Researcher: The target is the dual-action ribosomal maturation protein DarP from Escherichia coli O81.

Target sequence: MTKQPEDWLDDVPGDDIEDEDDEIIWVSKSEIKRDAEELKRLGAEIVDLGKNALDKIPLDADLRAAIELAQRIKMEGRRRQLQLIGKMLRQRDVEPIRQALDKLKNRHNQQVVLFHKLENLRDRLIDQGDDAIAEVLNLWPDADRQQLRTLIRNAKKEKEGNKPPKSARQIFQYLRELAENEG

Starting nanobody, numbered sequentially along the chain: EVQLVESGGGLVQPGRSLTLSCAASGFTVSTSDMGWYRQAPGKQRELVALIWGSSTYYADSVKGRFTISRDNAKNSIYLQMNSLRPEDTALYYCAKVPVNPDDDEYEDFVYWGQGTQVTVSS

The predicted pose of the binder on its target:
Amino acid sequence: MTKQPEDWLDDVPGDDIEDEDDEIIWVSKSEIKRDAEELKRLGAEIVDLGKNALDKIPLDADLRAAIELAQRIKMEGRRRQLQLIGKMLRQRDVEPIRQALDKLKNRHNQQVVLFHKLENLRDRLIDQGDDAIAEVLNLWPDADRQQLRTLIRNAKKEKEGNKPPKSARQIFQYLRELAENEG
Amino acid sequence: EVQLVESGGGLVQPGRSLTLSCAASGFTVSTSDMGWYRQAPGKQRELVALIWGSSTYYADSVKGRFTISRDNAKNSIYLQMNSLRPEDTALYYCAKVPVNPDDDEYEDFVYWGQGTQVTVSS
């Protein structure tokens, strides 16, 4: 099974052939159309990136300008611009671009998992108090028990009074700092 | 540089809805604590809604009527305002809300946009 939807079911014939003999490699009209559609999708992925992520993609000046234009225009103009970007990608080696996109996606997923784990721990600290503090100290022995108790007490008061969750946010930031430090 | 651009405000009748948008640049919305504040004429600015991680907060005056949301791909946040009341009339600001243990003694600023006016009037 491919890692992508049906649009990627047809492998490029060259990937299956390592024979040095001059075998005829047939490229059907349907395969040429699918290749063009794949490059249009790649272009659309790049156009959908935020500005910071876009800076991490290896784009030459002409391609970058075309992508930035597509980000600013809407509706019919955007569709035409995406077709142009697809054609421009056809004239380039897109593998460095694909690798950069994959790297961004993997880093994002790892950050999401860590983020959710820290949120769950914050919620347990607020709900369970000292029992969860012991868990934090098992994970990070240098954590400040007194600071955590103060933050937890204040977070409970804020929750009961439906006040802005200043202390709950500080607990999360503290846990995040603990997780990012090796000490 | 941090920039926040609010849009979507306007004049509406009581009971109607509006959606406010905030486009952010210079930082990543998905890993930031983001909020909507409002300020009516002659009143202090108040926090209306906050989104932080997978959690949300709403002031009592809007709870059940307003919904904050985030679109990470567009680096933007939104405020869906339903069942609007004349008391919701205010200038609405999008904000990046810093987490700083020293904020109790420090008046450093939450980053703000220019605001978008919402007027609820019959």
């Amino acid at each position: 099974m491919t890692k992508q939807p049906e649009d990627w079911l047809d492998d490029v014939p060259g990937d299956d052939i390592e024979d040095e003999d001059d075998e005829i490699i047939w490229v059907s009209k349907s395969e040429i159309k699918r290749d063009a559609e794949e490059l249009k999708r790649l272009g659309a992925e790049i156009v959908d990136l935020g500005k910071n992520a876009l800076d991490k993609i290896p784009l030459d000046a002409d391609l970058r300008a075309a992508i930035e234009l597509a980000q600013r225009i809407k509706m019919e103009g955007r569709r035409r611009q995406l077709q142009l970007i697809g054609k421009m990608l056809r004239q380039r080696d897109v593998e460095p671009i694909r690798q950069a996109l994959d790297k961004l996606k993997n880093r994002h997923n790892q950050q999401v998992v860590l983020f959710h784990k820290l949120e769950n721990l914050r919620d347990r600290l607020i709900d369970q108090g000292d029992d969860a503090i012991a868990e934090v100290l098992n994970l990070w022995p240098d954590a400040d028990r007194q600071q955590l108790r103060t933050l937890i007490r204040n977070a409970k008061k804020e929750k009961e009074g439906n006040k802005p969750p200043k202390s709950a946010r500080q607990i999360f930031q503290y846990l995040r700092e603990l997780a990012e430090n090796e000490g | 540089e941090v920039q926040l651009v609010e849009s979507g405000g306007g004049l509406v009748q009581p009971g109607r809805s509006l959606t406010l948008s905030c486009a952010a640049s210079g930082f990543t919305v998905s890993t930031s604590d983001m909020g909507w504040y409002r300020q009516a004429p002659g009143k202090q600015r108040e926090l209306v809604a906050l989104i932080w991680g997978s959690s949300t907060y709403y002031a009592d005056s809007v709870k059940g009527r307003f919904t904050i949301s985030r679109d990470n791909a567009k680096n933007s946040i939104y405020l869906q305002m339903n069942s609007l009341r004349p008391e919701d009339t205010a200038l609405y600001y999008c904000a990046k809300v810093p987490v700083n243990p020293d904020d109790d003694e420090y008046e450093d600023f939450v980053y703000w946009g220019q605001g978008t006016q919402v007027t609820v009037s019959s």

Modeller: Every structure here, and every gain, loss or lack of change, is a computational estimate rather than a measurement.

Researcher: The first mutant has T to E at position 31, in CDR1, where threonine grazes the target's R176. What does that do to affinity?

Modeller: It leaves predicted affinity about the same. The nanobody sits differently, with E31 just reaching DarP's H116 and E119. Neither side chain makes a substantial contact, which may explain the tie. T31 stays.

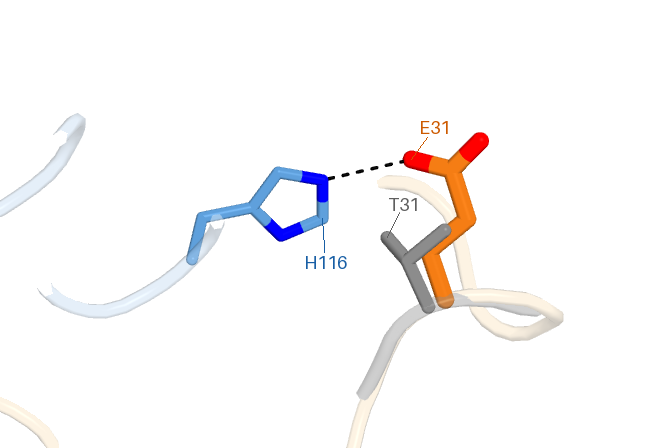
T to E at position 31 near DarP's H116, with the old binder overlaid on the new pose, the old side chain gray, the new one orange and the target residue blue. Here and below, any dashes link polar atoms that lie close in one sampled model; a bond that most other predictions lack is treated as absent in the text.

Researcher: In CDR2, take G to N at position 53 with S to Y at position 55. G53 brushes the target's F115 and E119, and S55 hydrogen-bonds to its R122. Does this mutant bind less well than the working design?

Modeller: Yes, it is predicted to bind far less well, and no reliable binding arrangement emerges. Enlarging both residues may crowd the loop or cost the bond to R122, but their effects cannot be separated.

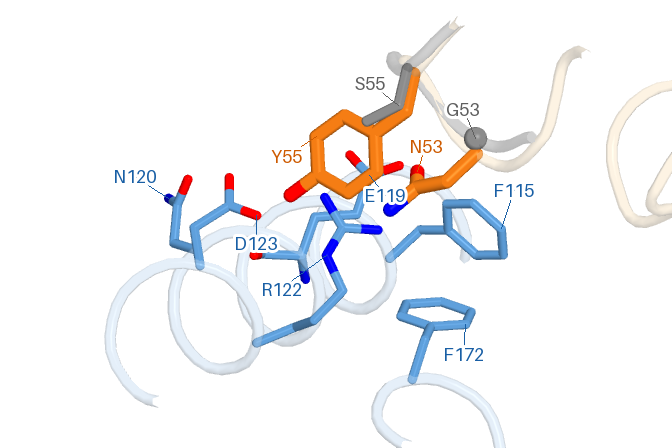
G to N at position 53 and S to Y at position 55, overlaid on the earlier pose near DarP's F115, E119 and R122.

Researcher: Rate W to V at position 52 with Y to W at position 58, both in CDR2. W52 lies against the target's R122, P165, A168 and R169, while the backbone of Y58 hydrogen-bonds to its N162.

Modeller: The pair hurts predicted binding badly, leaving no convincing placement on the target. Valine probably cannot cover the surface that tryptophan does, though the larger ring at 58 could also be responsible.

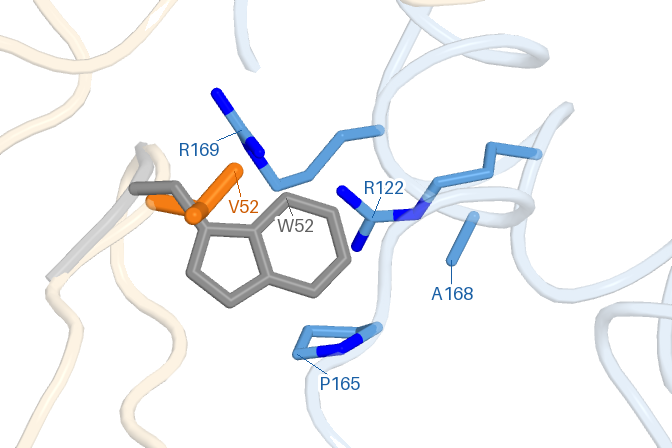
W to V at position 52, overlaid on the earlier pose beside DarP's R122, P165, A168 and R169.

Researcher: Would you expect G to L at position 53, on its own, to destabilise the complex? This is the glycine that skims the target's F115 and E119.

Modeller: Yes, the complex is predicted to be greatly destabilised, and its geometry becomes uncertain. Leucine may be too bulky here, at least beside the binder's W52.

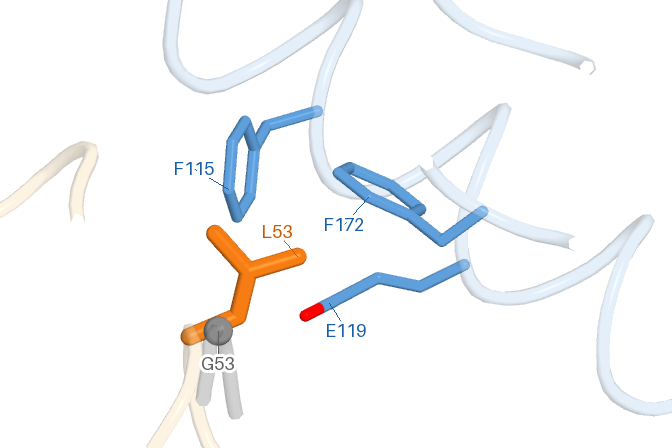
G to L at position 53, overlaid on the earlier pose near DarP's F115, E119 and F172.

Researcher: Evaluate L to I at position 50, a CDR2 residue resting on the target's P165. Better binder, worse or equivalent?

Modeller: A worse binder, by prediction. Isoleucine still meets P165, but the nanobody adopts a different pose. Branching nearer the backbone may alter the fit, though the contact itself does not explain the loss.

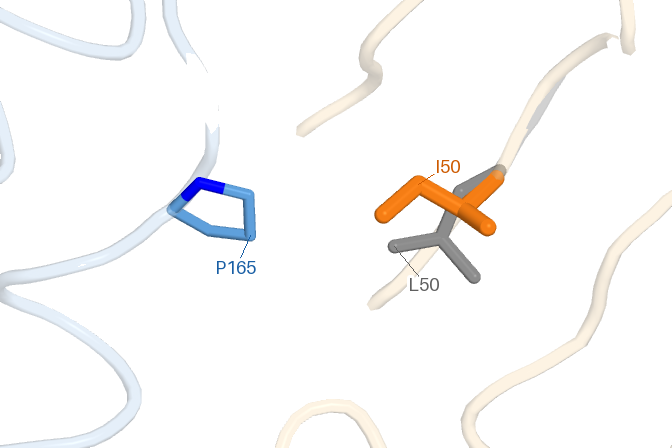
L to I at position 50 beside DarP's P165, with the old binder overlaid on the new pose.

Researcher: What does Y to W at position 57 do to affinity? This CDR2 tyrosine lies along the target's loop from N162 to P165 and hydrogen-bonds to the backbone of N162.

Modeller: It raises predicted affinity, so W57 enters the working design. Tryptophan covers the same loop and hydrogen-bonds to N162 and the backbone of K163. Its broader ring plausibly fits the loop better, even though the binder's W52 loses contact with DarP's R122 and A168.

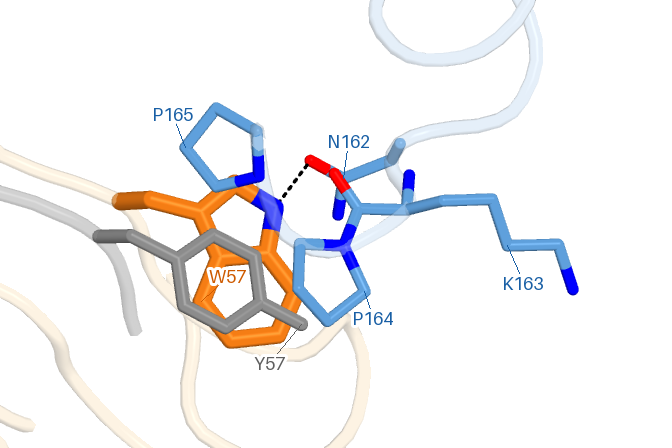
Y to W at position 57 beside DarP's N162, K163, P164 and P165.

Researcher: D33 in CDR1 sits against the target's R169 and forms a salt bridge with it. Does the mutant with D to E at position 33 bind less well than the working design?

Modeller: Yes, far less well in the prediction. The salt bridge and packing survive, but the pose shifts. Accommodating the extra methylene may displace the nanobody, which suggests that reach matters even when charge is conserved.

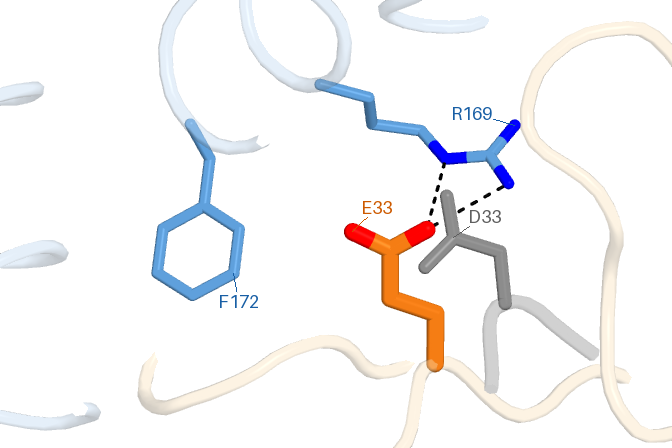
D to E at position 33 with DarP's R169 and F172.

Researcher: Rate T to N at position 31. In the working design, this threonine has no consistent contact with the target.

Modeller: Neutral for predicted binding, so T31 is retained. Asparagine only brushes DarP's R176. As with glutamate, the side chain seems too peripheral to matter much.

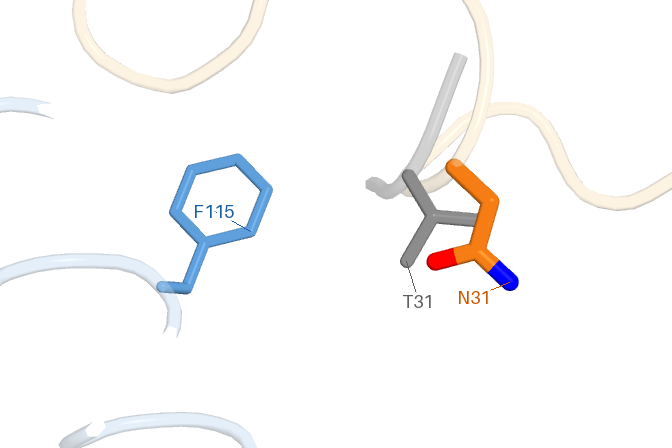
T to N at position 31 with DarP's F115.

Researcher: Would you expect P to L at position 98 with Y to K at position 106, both in CDR3, to destabilise the complex? The backbone of P98 hydrogen-bonds to the target's R169, while Y106 has no regular partner on DarP.

Modeller: Yes, the modelled complex is less stable. L98 makes only glancing contact with R169, as does K106 with DarP's K166. The binder's D108 gains a salt bridge to R169, but that is not enough. Losing proline's rigidity and backbone bond may be the cost, or perhaps bringing two lysines together.

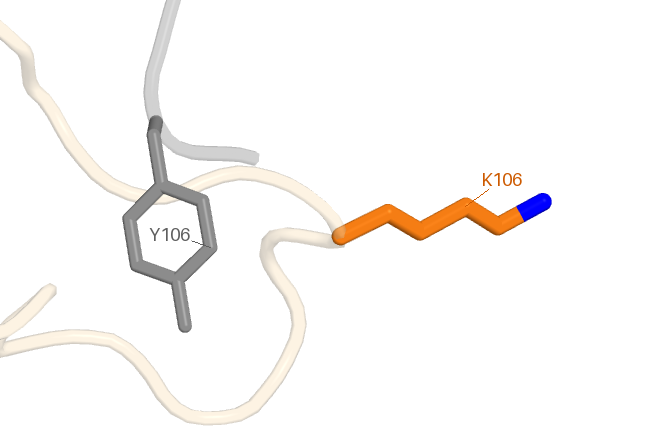
Y to K at position 106, with the old binder overlaid on the new pose and no target residue close enough to draw.

Researcher: Evaluate W to F at position 52 with G to V at position 53. W52 now rests on the target's P165 and R169, and G53 just reaches its E119.

Modeller: A better predicted binder, and both substitutions join the working design. F52 keeps those contacts and adds DarP's R122, while V53 nestles against its F115, E119 and F172. The binder's S55 gains hydrogen bonds to E119, and W57 bonds to the backbone of the target's N162, although framework residue D60 stops packing against N162.

The smaller ring may make room for valine to reach an aromatic patch. That would fit leucine faring poorly beside tryptophan, but neither substitution can be credited alone.

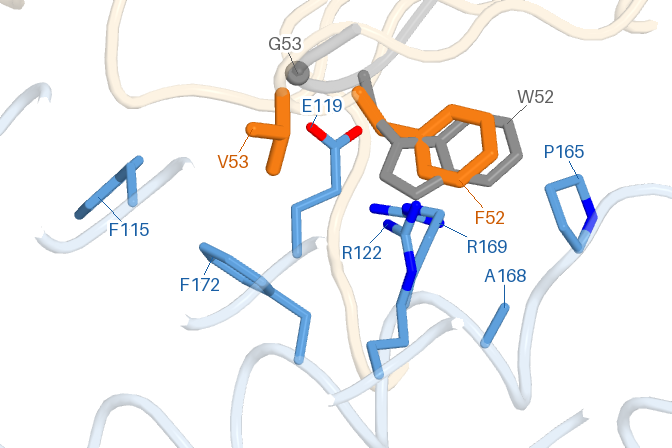
W to F at position 52 and G to V at position 53 among DarP's F115, E119, R122, P165, R169 and F172.

Researcher: What does L to A at position 50 with S to Y at position 55 do to affinity? L50 contacts the target's P165, and S55 hydrogen-bonds to its E119 and R122.

Modeller: It sharply reduces predicted affinity, with no dependable pose. Alanine may leave a gap over P165, and tyrosine may disrupt serine's close polar bonds. Both mutants containing Y55 fare badly, but neither isolates it.

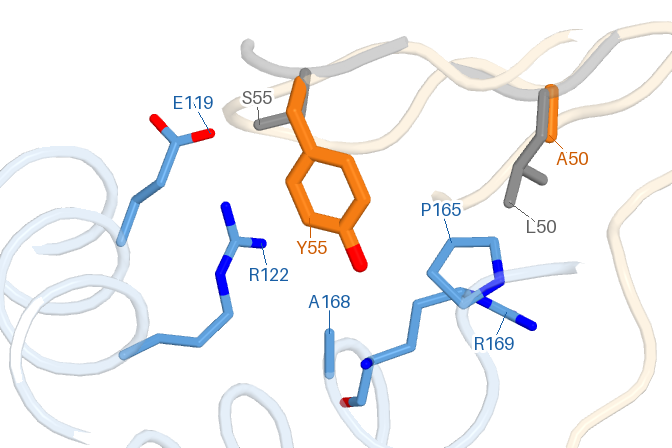
L to A at position 50 and S to Y at position 55, overlaid on the earlier pose near DarP's E119, R122 and P165.

Researcher: Does a mutant with P to D at position 98 and V to L at position 99 bind less well? P98 has its backbone bond to the target's R169, and V99 lies against R169, Q170 and Q173 on that helix.

Modeller: Yes, computed binding is much weaker. D98 finds no lasting contact, and L99 keeps only R169. In CDR2, L50 comes away from DarP's P165, and F52 from its R122 and R169. A reshaped CDR3 may therefore unsettle the wider interface.

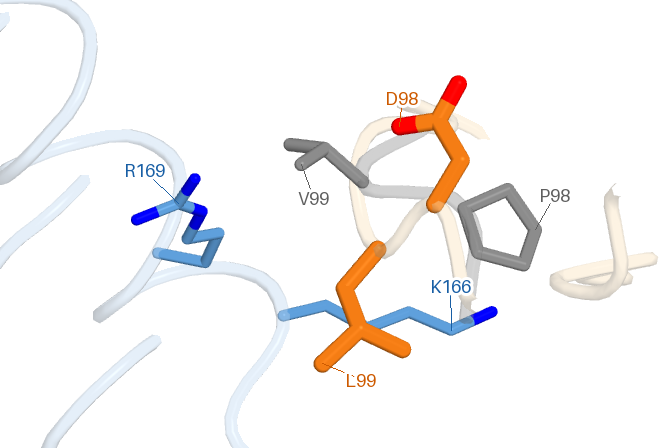
P to D at position 98 and V to L at position 99 near DarP's K166 and R169, with the old binder overlaid on the new pose.

Researcher: Rate F to E at position 52 with S to Q at position 54. F52 touches the target's R122, P165 and R169, while S54 hydrogen-bonds to its E119 through both backbone and side chain.

Modeller: Together they hurt predicted binding severely. E52 forms a salt bridge with R122 but sits near the like-charged E119. Q54 keeps the backbone bond and adds hydrogen bonds to DarP's H116 and N120. The binder's V53 trades packing against E119 and F172 for H116, and W57 loses its bond to the backbone of the target's N162. Repulsion and lost packing probably outweigh the new polar contacts.

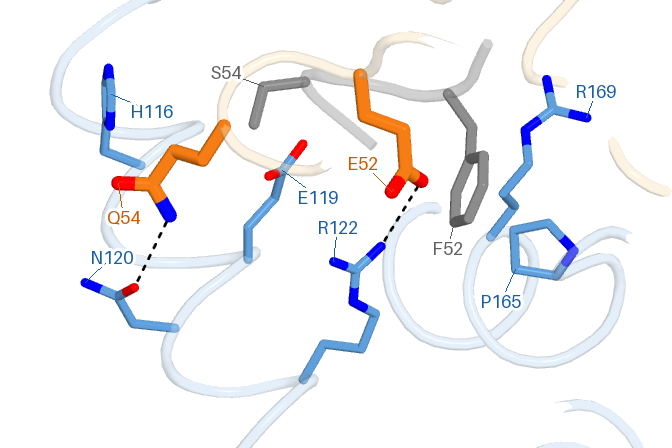
F to E at position 52 and S to Q at position 54 with DarP's H116, E119, N120 and R122.

Researcher: Would you expect Y to I at position 58 with V to A at position 99 to destabilise the complex? Y58 bonds through its backbone to the target's N162, and V99 covers its R169, Q170 and Q173.

Modeller: Yes, strong destabilisation is predicted, without a trustworthy bound structure. Alanine may be too short to cover that helix, and isoleucine could disturb the backbone at 58. Either could account for it.

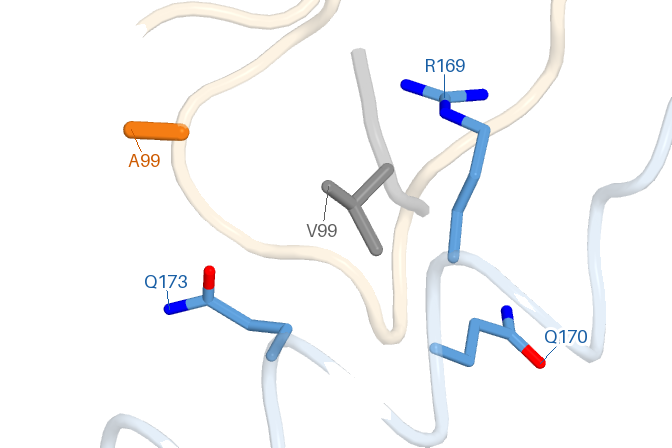
V to A at position 99, overlaid on the earlier pose beside DarP's R169, Q170 and Q173.

Researcher: Evaluate S to Y at position 54 alone, replacing the serine that hydrogen-bonds to the target's E119.

Modeller: A far worse binder in the prediction, with no clear docking position. The ring probably cannot fit where serine's small hydroxyl meets E119.

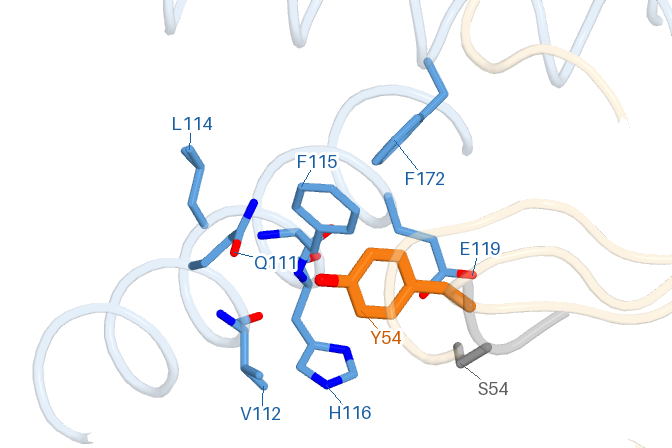
S to Y at position 54, overlaid on the earlier pose near DarP's F115, H116, E119 and F172.

Researcher: Which design is best overall?

Modeller: The one carrying W to F at position 52, G to V at position 53 and Y to W at position 57. It is predicted to bind far better than the start, with moderate confidence in its interface.

Final sequence: EVQLVESGGGLVQPGRSLTLSCAASGFTVSTSDMGWYRQAPGKQRELVALIFVSSTWYADSVKGRFTISRDNAKNSIYLQMNSLRPEDTALYYCAKVPVNPDDDEYEDFVYWGQGTQVTVSS

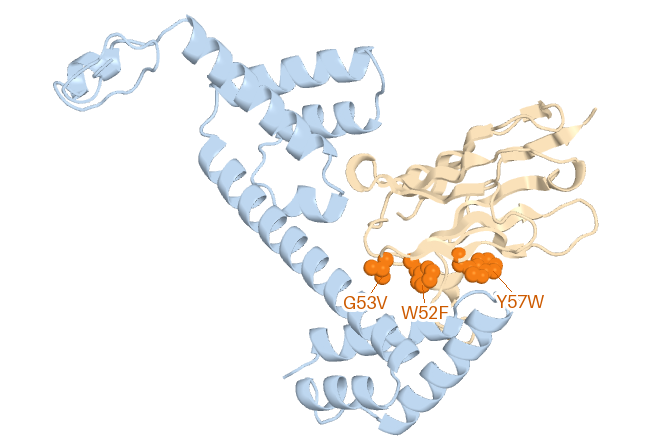
The final complex, with DarP pale blue, the nanobody pale orange and the side chains that differ from the start as orange spheres.

Researcher: What does this target want from a binder?

Modeller: The predictions favor a closely fitted CDR2. That means a broad aromatic at 57 along DarP's N162 to P165 loop, leucine at 50 over P165, and phenylalanine at 52 paired with a compact hydrophobic valine at 53, which reaches the target's F115 and F172. Small serines at 54 and 55 supply hydrogen bonds around its E119 and R122. DarP's R169 is best met by a short acid at 33, the CDR3 backbone at 97 and 98, and valine at 99. Position 31 tolerates the polar substitutions tried, without benefit.

The predictions argue against bulky residues at 53 and 54 and, on evidence from paired substitutions only, against tyrosine at 55, losing the ring at 52, or replacing Y58, P98 or V99. Even conservative changes at 33 and 50 weaken predicted binding, and extra polar contacts appear to be a poor trade for snug packing.